Designing a nanobody against a MoxR-like ATPase

Our target is a MoxR-like ATPase from Oscillospiraceae, possibly a single domain of it: MMNRVENINVNEAVRGYIADIGNASRHNSEIKLGLSTRGLIALKNMSQARAALRGREFVTPDDVKAVAPYVCVHRLICRSTVMRDPDSAKREILDKMIKELPVPTEQI

Our starting nanobody, numbered sequentially along the chain rather than by an antibody scheme, is: DVQLQASGGGSVQAGGSLRLSCVASQNIDDVQFMGWYRQVPGSQRERVALIGSSTASYAGSVEGRFTISRDNAKNSIYLQMNNLKPEDSAVYYCRAKYSRDYWGQGTQVTVSS

Computed backbone of the complex, before any changes:
């Protein structure tokens, strides 16, 4: 008997991490239009879904990192679209941004 | 341009405490994150502690002993360092990531046995 996805726990530390991703996306020099509140809710919901698929009742920072490209790339507008694949360019910008952010190191 | 002024370093015996301060010349409400790094001569600068809007993270070697905090009203972050050990001796640098990276000049921490 599996809890509904919306009941998967997202503690204060992970909520702060999701918020920090949103804030960074709005202040990154390569991003013209960053994540909205709707985008952050989508990120949270997808992170919960990943946790559920792995049999957990709580979200980890790894869940957030793993789903972020699939949720966020379509929601970003970047300042420079080079001649190569634009989604690949957005993915690289997003990955670099996330890699630099503080990640909760405590048990979730 | 953002200028970061670090202070609070000094000499202390092992087991002692120090509190570092870093004051930014601009509002820190919009910063992506800030933090403290440290460097001993001949080594690469290593992360000590980072703080976002509410999330803090620490290097394993300092977790439980150091606490980072942020005061937006004073455009400042702090590092409370307790139970200091000789291996904590280094120059401590403040970092602020706005759209660009900014670094302070550093403050020396020396922990003697």
């Amino acid at each position: 008997m599996m809890n509904r996805v919306e009941n998967i726990n997202v503690n204060e530390a992970v909520r702060g991490y999701i918020a920090d991703i949103g804030n960074a996306s709005r202040h990154n020099s390569e991003i013209k239009l960053g994540l909205s509140t709707r985008g952050l809710i989508a990120l949270k919901n997808m992170s919960q879904a990943r946790a559920a698929l792995r049999g957990r009742e709580f979200v980890t920072p790894d869940d957030v990192k793993a789903v972020a490209p699939y949720v966020c790339v379509h929601r970003l507008i970047c300042r420079s679209t080079v001649m190569r694949d634009p989604d690949s360019a957005k993915r690289e910008i997003l990955d670099k941004m996330i890699k630099e952010l503080p990640v909760p190191t405590e048990q979730i | 341009d953002v200028q970061l002024q670090a202070s609070g370093g000094g000499s202390v015996q092992a087991g002692g405490s120090l509190r570092l301060s870093c004051v930014a010349s601009q509002n820190i409400d919009d910063v992506q994150f800030m933090g403290w790094y440290r460097q001993v001569p001949g080594s690469q600068r290593e992360r000590v502690a980072l703080i976002g809007s509410s999330t803090a993270s620490y290097a394993g070697s300092v977790e439980g002993r150091f606490t980072i905090s942020r005061d937006n009203a004073k455009n400042s972050i702090y590092l409370q360092m307790n139970n200091l050990k000789p291996e904590d001796s280094a120059v401590y640098y403040c970092r602020a990531k706005y759209s660009r990276d900014y670094w302070g000049q550093g403050t020396q921490v020396t922990v003697s046995s």

Every structure and binding outcome here is a computer prediction, and none has been measured.

We begin with Y58F, in the nanobody's CDR2, where the tyrosine has no steady contact with the target. Predicted affinity comes out flat. The phenylalanine finds no lasting partner either, so the lost hydroxyl was probably doing little. The starting design remains our best so far, the incumbent.

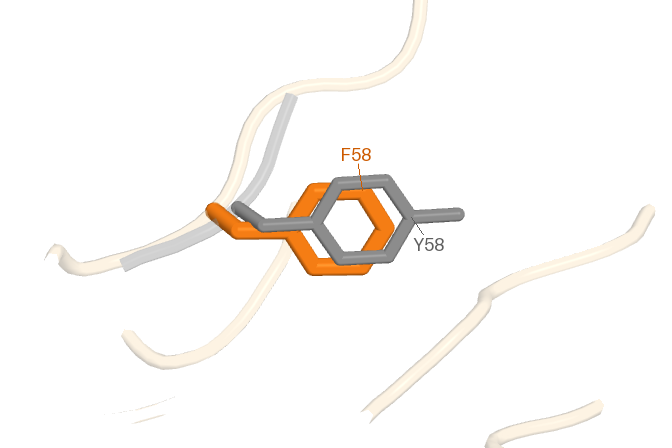
Y58F, with no target residue near enough to draw; in the close-ups, old side chains are gray, new ones orange and target residues blue. The close-ups each come from a single predicted structure, whose polar contacts are dashed; some don't hold up in repeat predictions, and the text doesn't count them.

Round two combines D30S in CDR1, S53Y in CDR2 and Y98F in CDR3. D30 rests against the target's H27, which Y98 only grazes, while S53 hydrogen-bonds to the target's D20 through both backbone and side chain. Against the incumbent, this variant is predicted to be about equally good. The H27 contacts persist, and Y53 keeps only the backbone bond. The nanobody's S54 and T55 pick up bonds to D20, which may make up the difference. We keep none of these substitutions.

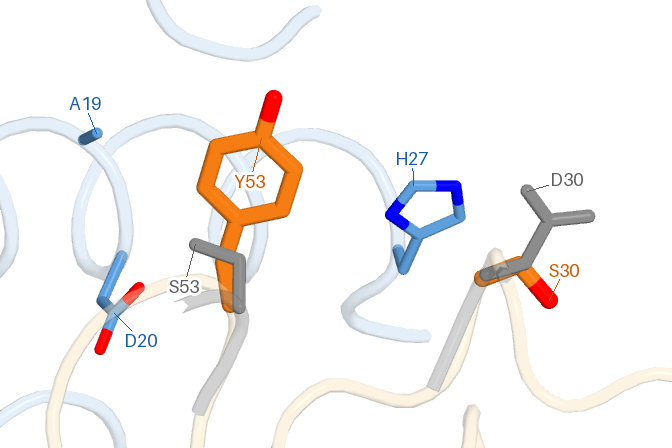
S53Y and D30S, with the target's A19, D20 and H27.

Next is F33M. This CDR1 phenylalanine lies against the target's E100, L101 and P102, where a helix gives way to a loop. Here the computed call is that binding is sharply down. The model cannot place the variant with confidence, so we have no new contacts to read. Methionine is hydrophobic too, but a flexible chain probably cannot replace a broad, flat ring on this surface.

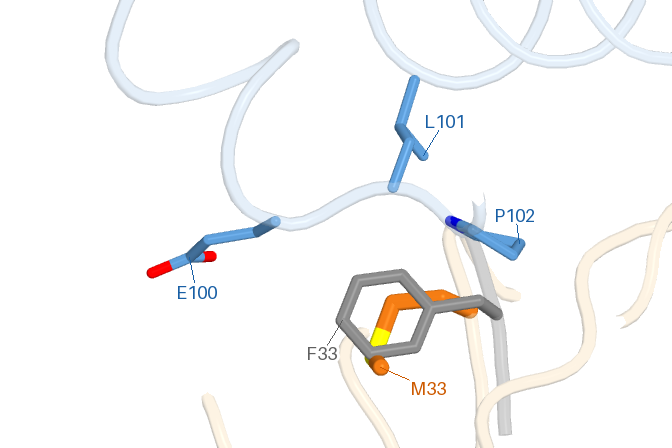
F33M, with the target's E100, L101 and P102.

Round four tries S57H, at a CDR2 serine that sits against the target's P102. When the histidine goes in, predicted binding declines, and no reliable arrangement of the complex emerges. I would infer that there is little room for a ring so close to the target's loop. The serine stays.

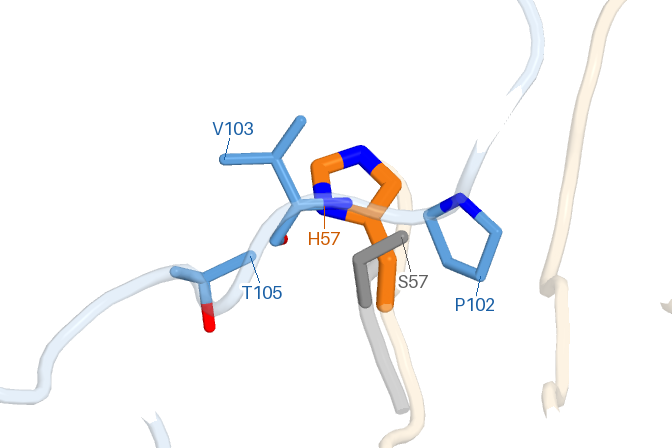
S57H, with the target's P102, V103 and T105.

Now take D30S by itself, replacing the aspartate that leans on the target's H27. Following this substitution, the nanobody is expected to bind about as tightly as the incumbent. Serine touches H27 as well, which suggests that the contact needs no negative charge. With nothing gained, we retain D30.

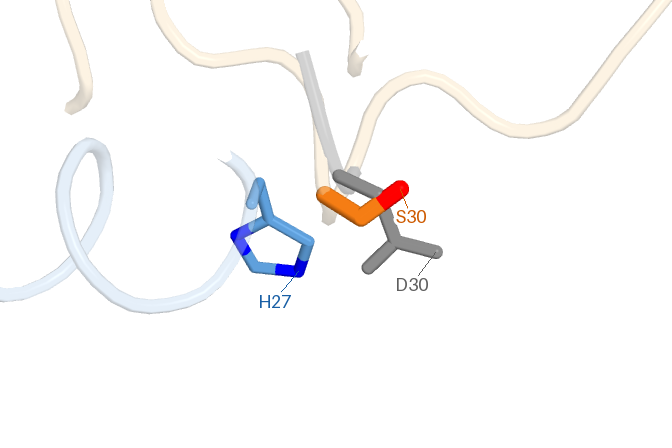
D30S, with the target's H27.

Round six puts D30S together with Q32E and A56T. Besides D30's contact with H27, we have Q32 lying against the target's A24 and H27 and hydrogen-bonding to the H27 backbone, while A56 just brushes the target's P104. The predicted verdict is impaired binding, with no trustworthy structure. Since D30S was neutral alone, suspicion falls on the other two. Glutamate lacks glutamine's side-chain hydrogen-bond donor and adds a charge, but this round does not isolate that effect.

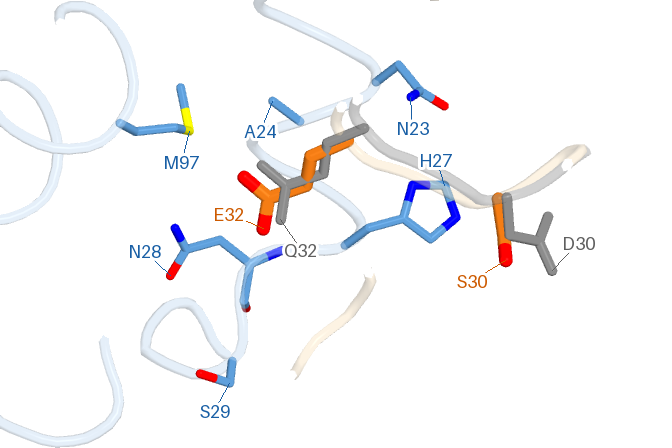
Q32E and D30S, with target residues including N23, A24 and H27.

Then come G52L, T55I and S99G. On the nanobody, G52 is in marginal contact with the target's D20 and P102, and S99 with its H27 and S29. T55 bonds to the backbone of the target's Y17 and rests on P104. Predicted affinity drops steeply, and the model settles on no convincing complex. Leucine could crowd the space at 52, isoleucine cannot make threonine's hydrogen bond, and glycine could loosen CDR3. We cannot tell which matters most.

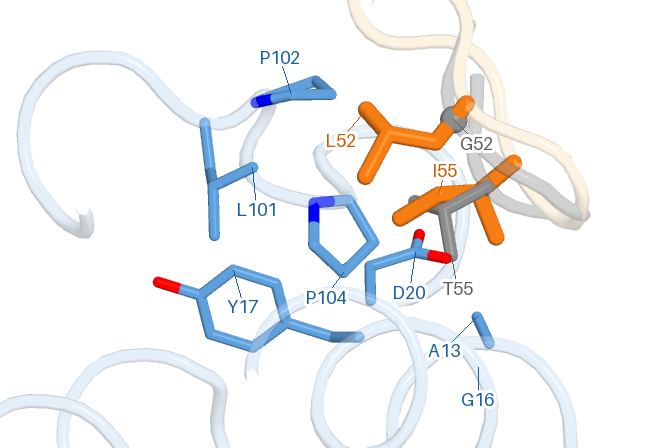
T55I and G52L, with target residues including Y17, D20, P102 and P104.

In round eight, T55S alone alters that threonine between the target's Y17 and P104. Compared with the incumbent, the model rates this variant the weaker binder, and its placement is uncertain. Serine keeps a hydroxyl but gives up a methyl group. So a hydroxyl alone seems insufficient, and the site probably needs some nonpolar bulk as well.

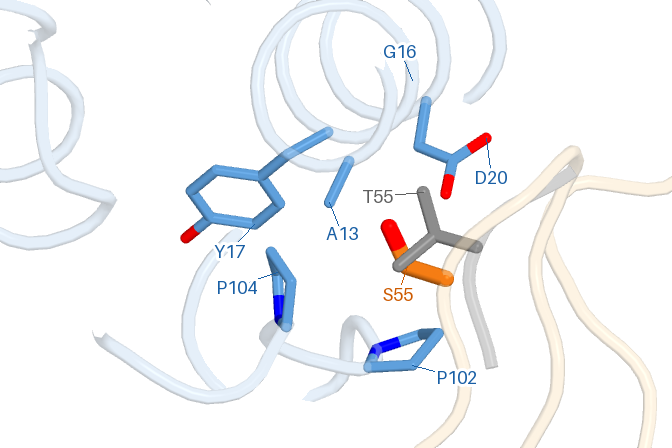
T55S, with target residues including Y17, D20 and P104.

Round nine brings D30Q, Q32F and A56I. Again, D30 touches the target's H27, Q32 engages A24 and H27, and A56 skims P104. The call from the model is that binding is far down, with no dependable contacts to inspect. Phenylalanine would give up Q32's hydrogen bond and add bulk against the target's helix, though the other substitutions may contribute.

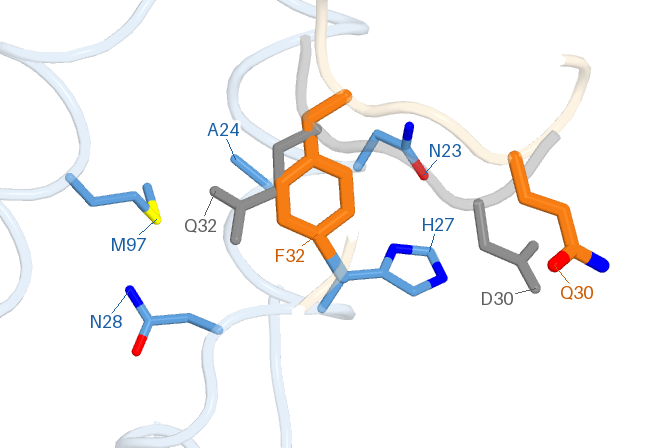
Q32F and D30Q, with target residues including N23, A24 and H27.

We turn to Y98M, at the CDR3 tyrosine that hardly reaches the target's H27. With methionine introduced, modelled binding holds steady. The new side chain is just as loosely engaged, so this position looks peripheral. The starting design is still the incumbent.

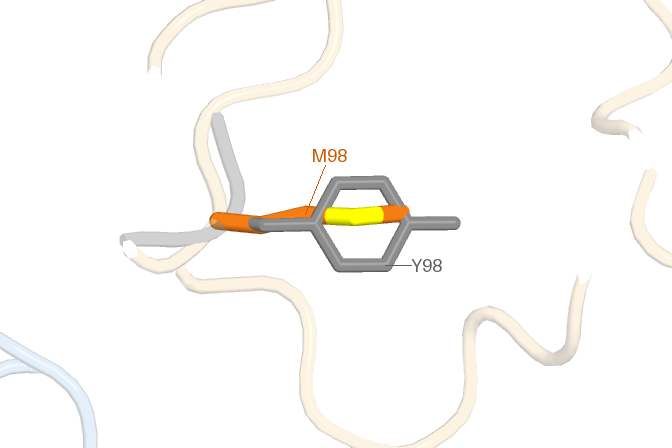
Y98M, with no target residue close enough to be drawn.

Round eleven makes L50Y, S57I and Y98S. The nanobody's L50 and S57 both press on the target's P102, and Y98 has its glancing contact with H27. After these substitutions, we expect much weaker binding, and the model offers no firm structure. Enlarging two side chains beside the same proline could well overcrowd it. That fits S57H, although we cannot divide the blame here.

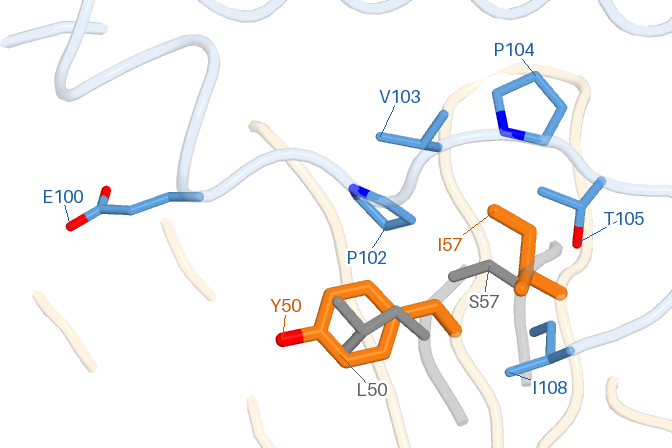
S57I and L50Y, with target residues including E100, P102, V103 and P104.

Now D30Q goes in alone, at the aspartate next to the target's H27. The computed verdict is essentially no change. Glutamine keeps the contact, just as serine did, so position 30 appears tolerant. This also suggests that round nine's loss involved Q32F, A56I or both. The incumbent stands.

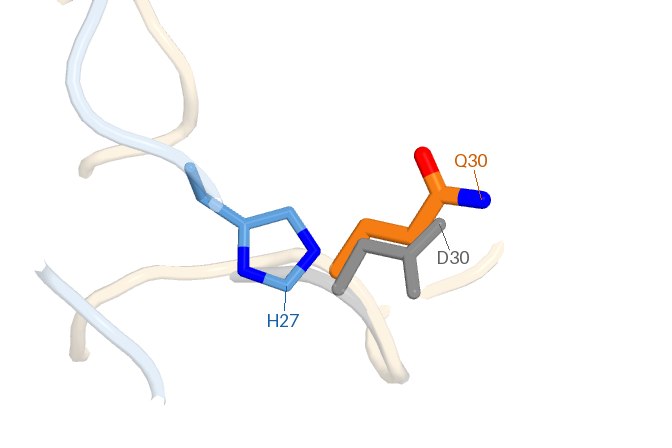
D30Q, with the target's H27.

Round thirteen is S57K, at the serine beside the target's P102. Predicted affinity falls a long way, and no credible binding arrangement is found. Histidine, lysine and, in combination, isoleucine have all fared poorly here. They differ in chemistry but are all larger than serine, so limited space is the simplest inference.

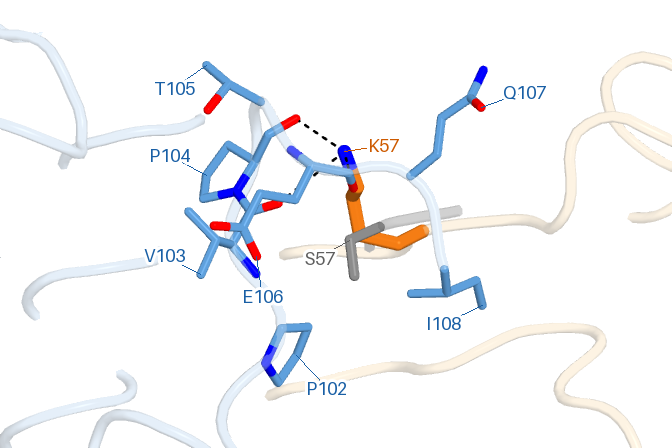
S57K, with the target's loop from P102 to I108.

Next, F33T replaces the ring that covers the target's E100, L101 and P102. Relative to the incumbent, this is predicted to be a far weaker binder, and the model cannot position it reliably. Threonine is small and partly polar, and presumably leaves much of that patch uncovered. Together with F33M, this argues for keeping the aromatic ring.

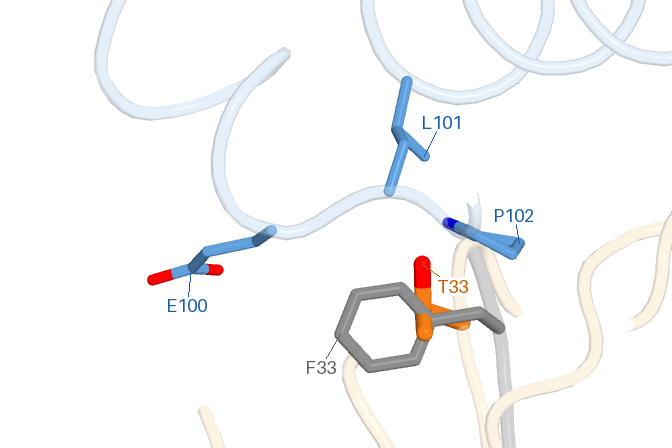
F33T, with the target's E100, L101 and P102.

Round fifteen combines T55Y, A56T and Y58F, all in CDR2. T55 bonds to the target's Y17 backbone and touches P104, A56 barely reaches P104, and Y58 has no stable partner. The model's call is that binding is strongly up, and this variant becomes the incumbent, with all three substitutions carried forward.

Y55 now spans two parts of the target, contacting A13, G16, Y17 and D20 on the helix and P102, V103 and P104 on the loop. It also hydrogen-bonds to D20 and to the P102 backbone. Tyrosine offers both bulk and a hydroxyl, whereas serine lacks the first and isoleucine the second. T56 forms a backbone-to-backbone bond with the target's T105, and F58 rests on Q107.

The interface shifts elsewhere too. The nanobody's S57 bonds to the target's V103 backbone, and its R47 to the backbones of K99 and E100. Meanwhile CDR1 loses D30's contact with H27, V31's bond to N23 and Q32's bond to H27. The tyrosine is a tempting explanation for the gain, especially as Y58F was neutral alone, but the result belongs to the three together.

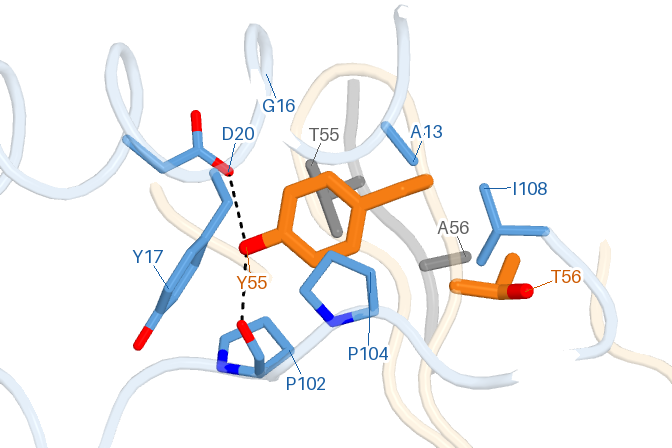
T55Y and A56T, with target residues including A13, G16, Y17, D20, P102 and P104.

On this new incumbent we try S54R, where the serine only lightly touches the target's E12 and G16. Following the substitution, the nanobody is predicted to bind more tightly. The arginine lies along E12 and G16, makes a salt bridge with E12 and hydrogen-bonds to the backbone of the target's R15. Its length and positive charge probably let it use an acidic partner that serine could hardly reach. We keep it.

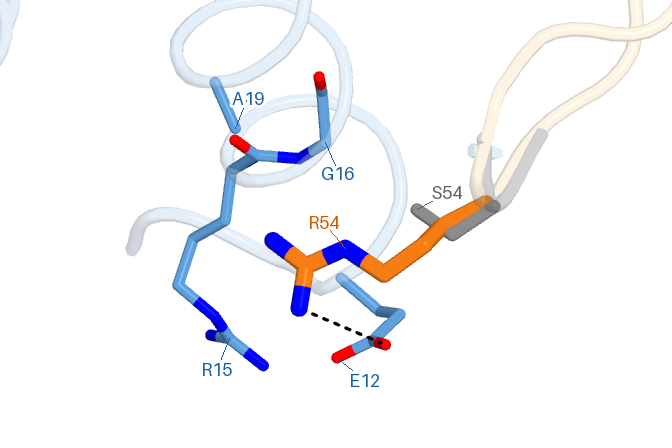
S54R, with the target's E12, R15, G16 and A19.

That gives us the best design overall, carrying S54R, T55Y, A56T and Y58F, with a confidently modelled interface and far better predicted binding than the start: DVQLQASGGGSVQAGGSLRLSCVASQNIDDVQFMGWYRQVPGSQRERVALIGSRYTSFAGSVEGRFTISRDNAKNSIYLQMNNLKPEDSAVYYCRAKYSRDYWGQGTQVTVSS

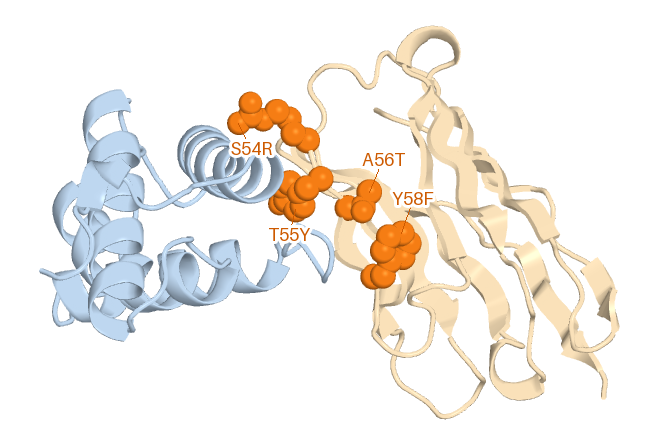
The final complex, with the target pale blue, the nanobody pale orange and the side chains that differ from the start as orange spheres.

So what does this target want? The predictions favor a CDR2 that bridges its helix from E12 to D20 and its loop from P102 to T105. On the nanobody, that means a large aromatic residue with a hydroxyl at 55, a long positive side chain at 54 for E12, and hydrogen bonding to D20, here from S53. Positions 56 to 58 follow the loop, with T56 and F58 both bonding to T105 through their backbones in the final model.

Around the target's P102, the predictions favor phenylalanine at 33 and a small residue at 57, with L50 alongside. The nanobody's R95 and K97 form salt bridges to the target's E100, while its D101 puts a like charge nearby, though none of those three was varied. Positions 30 and 98 looked tolerant in the starting design. Avoid giving up the ring at 33, enlarging 57 or shrinking 55, and be cautious with 32, 50 and 52, which were changed only in combinations predicted to weaken binding.